# Designing a minibinder against a PemK family protein

The target is a PemK family protein from Candidatus Wolfebacteria.

Target sequence: MKKGDIVLVSFPFTDFDNSKLRPAVVLISENNYGDVCLCFITSKIINGKDSIIINKNDNNFQKTGLKVDSTIRVGKIATLEKKIIVGKIGSISITHMKVLNKILREIFYL

Starting binder sequence: MKIKERKVSENQAFYYITEGDDFASILVYKDEKGKTVIEPNYPSEKGKELARKVAKERFNYEF

This is the structural model for those sequences.
Amino acid sequence: MKKGDIVLVSFPFTDFDNSKLRPAVVLISENNYGDVCLCFITSKIINGKDSIIINKNDNNFQKTGLKVDSTIRVGKIATLEKKIIVGKIGSISITHMKVLNKILREIFYL
Amino acid sequence: MKIKERKVSENQAFYYITEGDDFASILVYKDEKGKTVIEPNYPSEKGKELARKVAKERFNYEF
Repeated sequence: MKKGDIVLVSFPFTDFDNSKLRPAVVLISENNYGDVCLCFITSKIINGKDSIIINKNDNNFQKTGLKVDSTIRVGKIATLEKKIIVGKIGSISITHMKVLNKILREIFYL
Repeated sequence: MKIKERKVSENQAFYYITEGDDFASILVYKDEKGKTVIEPNYPSEKGKELARKVAKERFNYEF
């Protein structure tokens, strides 16, 4: 599991356990304490400064493992225990990685 | 081909499928009517082939 991986995440404390799993992009892989840092993906199309739209028709869409047009909400960052990660489904493209890094630098004033 | 199962809950399981550098996954769960739902994810054409094989062999599901 590495930065740019798209994973499915379970949030048992945020809703009832029978709800859908949510996709997320890994930002920082597991540290020595078993935590990971990620940002969430939604099927809602959101045009924003801290958002990356992934179109179903993009040449690299298959590599994401996603099924529909989606938005990476780069500003929706969480540090969570790795146990909430169910598994990997794909990864973001090199193009989206570059955009992701640019947005992260802006969010953190780097 | 290797298949790793992770039970997410009593009614939900995740299958990670690998063969060499290729991979795919299948999420299996019960909907509100109790019907089994199969949701494959594959990041490549070879991954799609792996997911199709496992879906058919284990769940009698074609896509």

All structures and effects on binding here are a prediction model's presumably reasonable guesses, not measurements.

## The binder's strands and the loop before its helix

With the starting binder as the template, or best design so far, what does Pro40Ser + Pro43Tyr + Glu45Ser do?

Result: Predicted affinity decreases sharply. In the template, Pro43 rests against target Lys63 and Glu45 hydrogen-bonds to target Gln62. The variant cannot be placed reliably; serine may be too short for that bond, or the loop may need proline's stiffness.

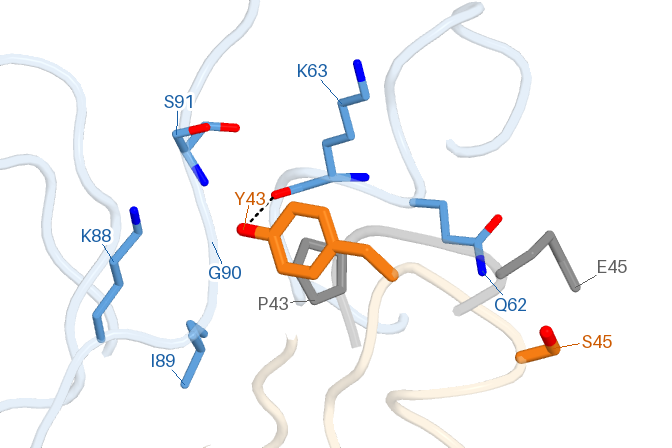
Pro43Tyr + Glu45Ser near target Gln62 and Lys63, with old side chains gray, new ones orange and target residues blue. These views use one predicted model apiece and draw its polar contacts as dashes; only those that persist from model to model count as bonds in the text.

How does Arg6Met + Val8Met + Pro43Met fare?

Result: It is predicted to bind more weakly, and its position is uncertain. First-strand Arg6 and Val8 normally meet target Val86, and Arg6 hydrogen-bonds to the target backbone at Ile85 and Val86. A methionine side chain cannot donate such bonds.

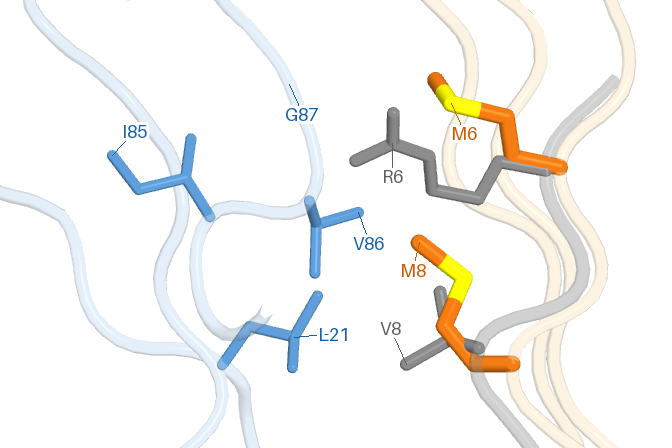
Arg6Met + Val8Met, overlaid on the template's pose, near target Ile85 and Val86.

What follows from Gln12Ala + Asn41Asp + Glu45Gln?

Result: The variant scores far below the template and has no dependable placement. Alanine shortens a side chain that touched target Leu21. Asn41 hydrogen-bonded to the backbone of target Gly65 and lay against Ile89, a hydrophobic neighbor that may disfavor aspartate's charge.

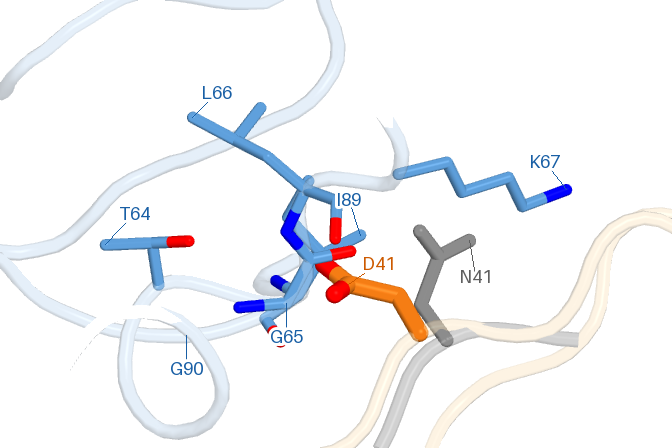
Asn41Asp, overlaid on the template's pose, near target Gly65 and Ile89.

What about the aromatic mutations Phe23Trp + Glu39Trp + Glu45Tyr?

Result: They are predicted to diminish binding. Third-strand Phe23 lies along target Lys88, Ile89 and Gly90, where tryptophan might fit poorly, but the new complex is too uncertain to tell.

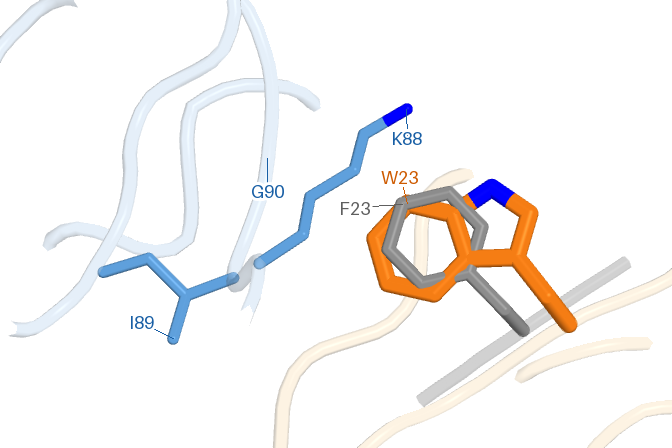
Phe23Trp beside target Lys88, Ile89 and Gly90.

How does Leu27Tyr + Pro40Ser + Tyr42Phe compare?

Result: Predicted affinity is about the same, so the template stays. Tyr27 keeps leucine's contact with target Leu21, and position 42 remains peripheral. Ser40 gains a backbone hydrogen bond with target Lys67, while binder Arg6 loses its bond to target Val86.

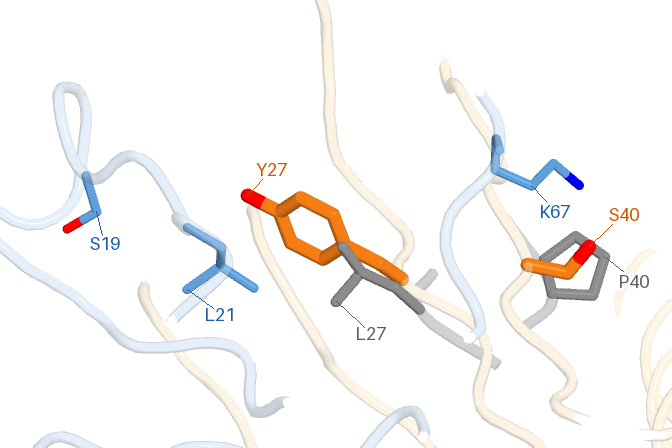
Leu27Tyr + Pro40Ser with target Ser19, Leu21 and Lys67.

## Around the target strand from Val86 to Gly90

What happens with Val8Phe + Phe14Arg + Glu39Trp?

Result: Predicted affinity decreases greatly, and no clear binding arrangement emerges. Second-strand Phe14 covers target Leu8, Val86, Gly87 and Ile89, a nonpolar patch that probably suits a ring better than a charge.

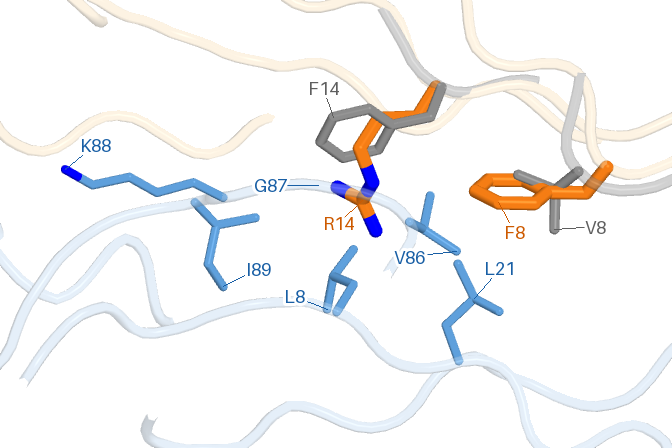
Val8Phe + Phe14Arg, overlaid on the template's pose, near target Leu8, Val86 and Ile89.

Where does Arg6Glu + Tyr16Trp + Tyr42Gly land?

Result: It scores far below the template, with its placement unresolved. Both tyrosines only grazed the target, so suspicion falls on Glu6, whose side chain cannot replace arginine as a hydrogen-bond donor.

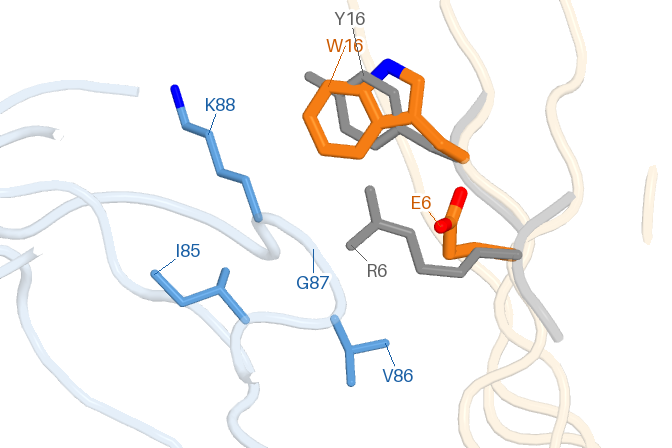
Arg6Glu + Tyr16Trp, overlaid on the template's pose, along target Ile85 to Lys88.

What does Tyr16Phe + Lys33Asn + Phe63Ile do?

Result: Predicted binding is essentially unchanged, and the template is kept. Phe16 sits more closely against target Lys88 than tyrosine did, while binder Arg6 loses its bond to target Val86. Positions 33 and 63 make no lasting target contact.

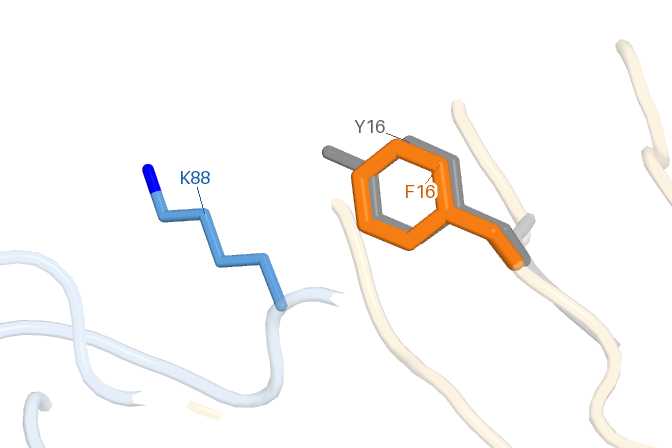
Tyr16Phe beside target Lys88.

How does Phe14Asn + Pro40Ser + Glu45Ile fare?

Result: It is predicted to bind far more weakly, without a trustworthy pose. Small, polar asparagine probably covers Phe14's nonpolar patch poorly, and isoleucine cannot reproduce glutamate's hydrogen bond to target Gln62.

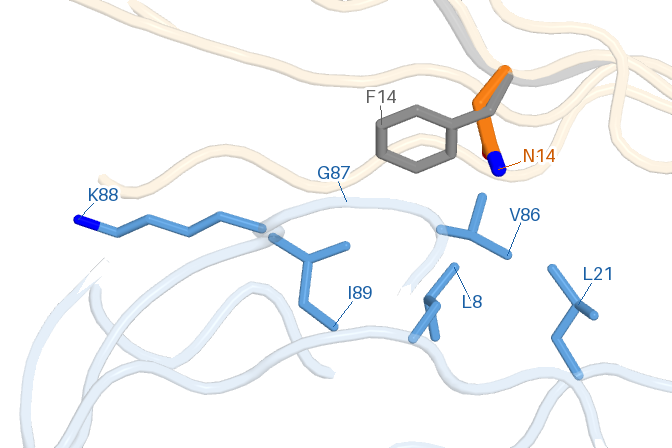
Phe14Asn, overlaid on the template's pose, near target Leu8, Val86 and Ile89.

What follows from Lys2Glu + Tyr16Gln + Tyr42Phe?

Result: The combination is predicted to boost binding greatly and becomes the template. Where tyrosine only brushed target Lys88, Gln16 hydrogen-bonds to its backbone, although binder Arg6 loses its bond to target Val86. Position 2 has no steady contact and position 42 still skims target Gln62 and Gly65. Gln16 is thus a plausible contributor, but it is not tested alone.

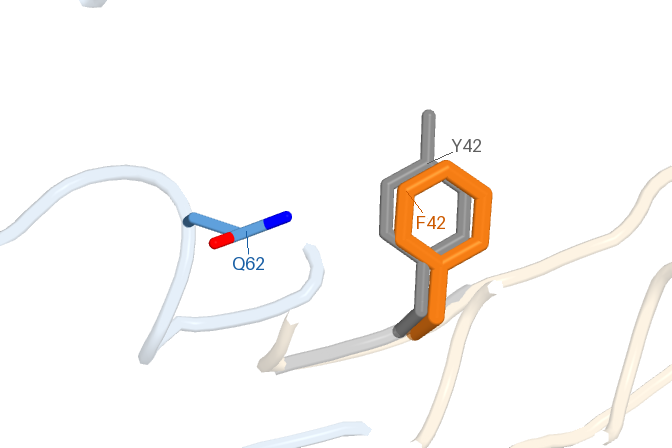
Tyr42Phe beside target Gln62.

## The binder's third and fourth strands and its loops

What happens with Glu10Tyr + Ser25Lys + Lys30Tyr?

Result: The variant scores far below the new template and cannot be positioned with confidence. Positions 10 and 30 had little or no target contact. Ser25 lightly touches target Lys88 and Ile89, where a long, positive lysine may be crowded or repelled.

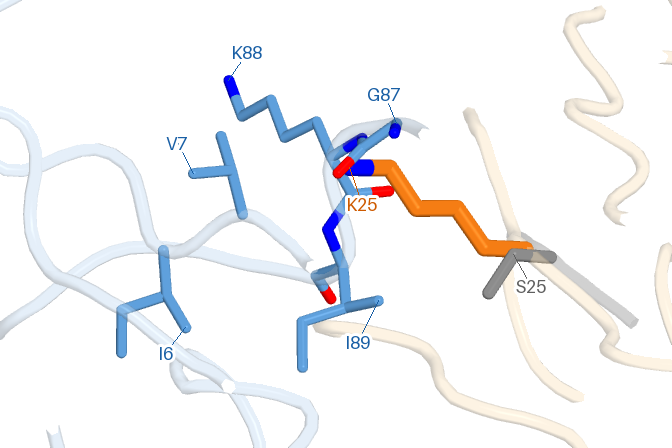
Ser25Lys, overlaid on the template's pose, near target Lys88 and Ile89.

How does Glu10Lys + Asn41Ile + Asn60Gly compare?

Result: Predicted affinity increases greatly, making this the template. Fourth-strand Ile41 gives up asparagine's hydrogen bond and nestles against target Gly65 and Ile89, while binder Gln12 leaves target Leu21. Positions 10 and 60 make no steady contact, so hydrophobic packing at 41 may explain the gain, though the three mutations are not separated.

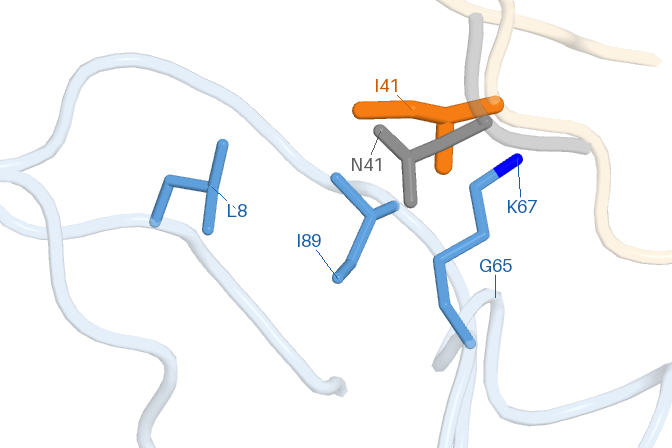
Asn41Ile among target Leu8, Gly65, Lys67 and Ile89.

## The target's exposed backbone and neighboring side chains

What does Arg6Met + Gln16Thr + Ser25Asp do?

Result: It is predicted to diminish binding severely, leaving the pose in doubt. In the current template, all three positions hydrogen-bond to the target backbone: Arg6 to Lys83 and Ile85, and Gln16 and Ser25 to Lys88. The replacements probably lack the necessary donor groups or reach.

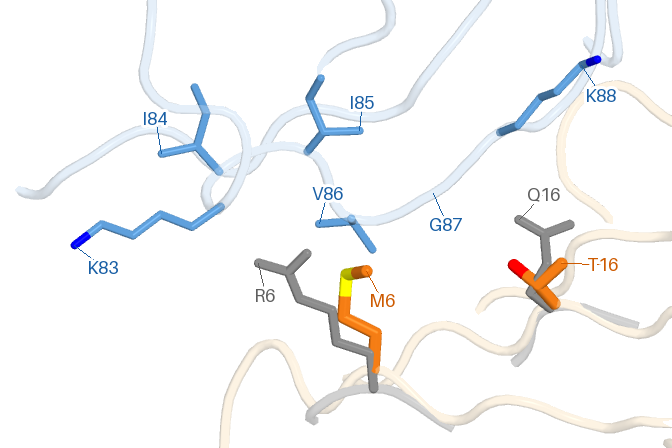
Arg6Met + Gln16Thr, overlaid on the template's pose, along target Lys83 to Lys88.

What about Arg6Lys + Phe23Tyr + Pro43Val?

Result: The variant is predicted to bind much more weakly, with no settled placement. Lysine keeps the charge but lacks arginine's forked array of donors, tyrosine adds a hydroxyl to a packing ring, and valine loosens the loop by target Lys63. Any of these could matter.

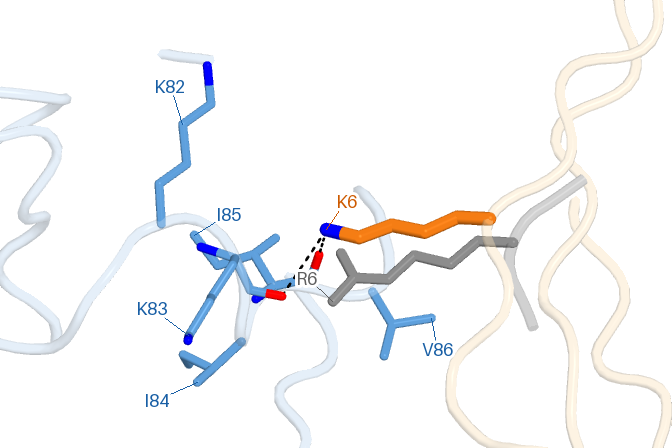
Arg6Lys near target Lys83, Ile85 and Val86.

Where does Ile3Val + Ile41Tyr + Phe42Ala land?

Result: It scores far below the template. Tyr41 keeps target Ile89 but trades Gly65 for Leu8 and Lys67, Ala42 grazes only target Gln62, and position 3 stays out of contact. Target Gly90 now meets binder Pro43 instead of Phe23. The larger ring may shift the fit, but these contacts do not clearly explain the loss.

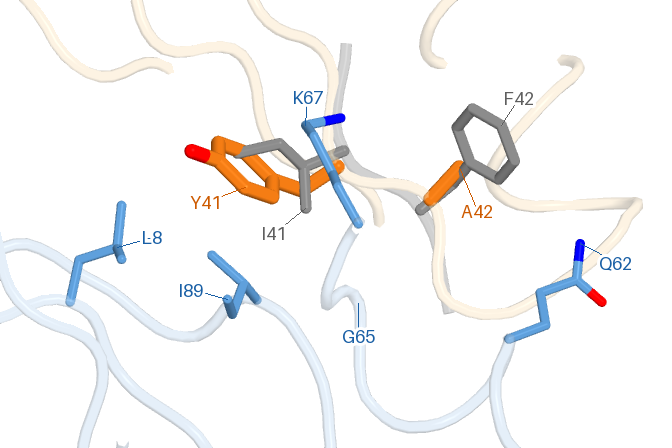
Ile41Tyr + Phe42Ala with target Leu8, Gln62, Gly65, Lys67 and Ile89.

How does Phe14Leu + Pro43Gln + Ser44Gln fare?

Result: Predicted affinity decreases steeply, and the modelled complex is unreliable. Leucine is hydrophobic but may cover less of the patch around target Val86 than phenylalanine. The glutamines also alter the loop facing target Gln62 and Lys63.

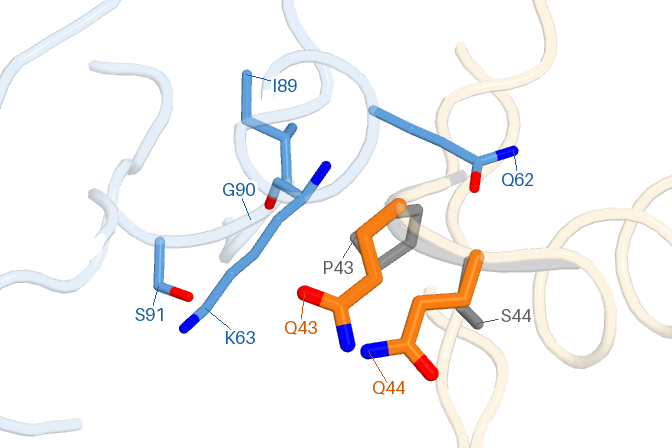
Pro43Gln + Ser44Gln, overlaid on the template's pose, near target Gln62 and Lys63.

What follows from Arg6Ile + Gln16Asn + Glu39Asp?

Result: It is predicted to bind far more weakly. Ile6 still touches target Val86 but loses the bonds to the backbone, and Asn16, one carbon shorter than glutamine, no longer holds target Lys88. Binder Gln12 loses a bond to target Ser19, and binder Phe23 leaves target Gly90. A new salt bridge from Asp39 to target Lys67 apparently cannot compensate.

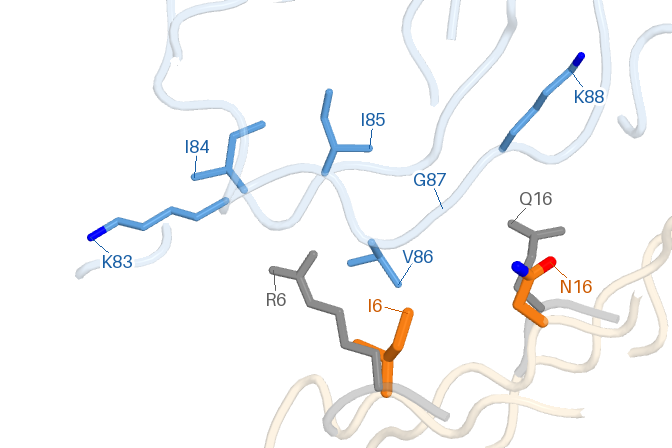
Arg6Ile + Gln16Asn along target Lys83 to Lys88.

## The whole interface

The best design carries Lys2Glu + Glu10Lys + Tyr16Gln + Asn41Ile + Tyr42Phe + Asn60Gly. It is predicted to bind far more tightly than the starting binder, with a confidently modelled interface.

Final sequence: MEIKERKVSKNQAFYQITEGDDFASILVYKDEKGKTVIEPIFPSEKGKELARKVAKERFGYEF

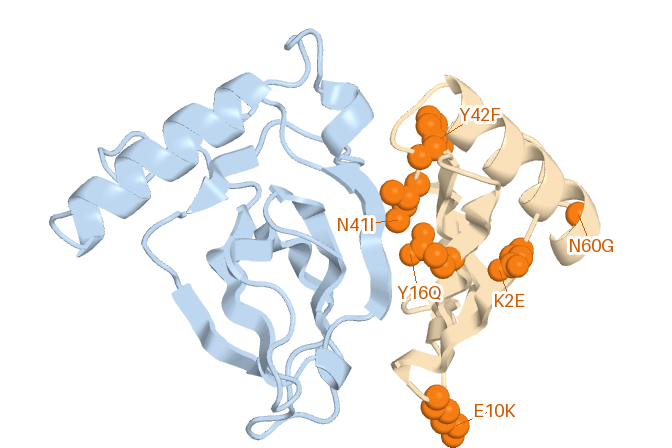
The final complex, with the target pale blue, the binder pale orange and side chains that differ from the start as orange spheres.

Because the mutations come in groups, preferences at single positions are inferences. The predictions favor side chains that hydrogen-bond to the target's backbone: arginine at binder position 6 for Lys83 and Ile85, and glutamine at 16 and a small serine at 25 for Lys88.

They also favor hydrophobic cover around target Leu8, Val86 and Ile89, supplied by binder Val8, Phe14, Phe23 and Ile41. At the edges, binder Gln12, Leu27, Pro40, Pro43 and Glu45 meet target Ser19, Leu21, Lys67, Lys63 and Gln62, respectively; tyrosine at 27 and serine at 40 appear tolerated.

The predictions argue against charge at binder positions 14, 25 and 41, larger rings at 23, tyrosine at 41, and shorter polar side chains at 16. Even conservative swaps deserve caution, since every variant replacing Arg6, Phe14, Pro43 or Glu45 is predicted to bind more weakly.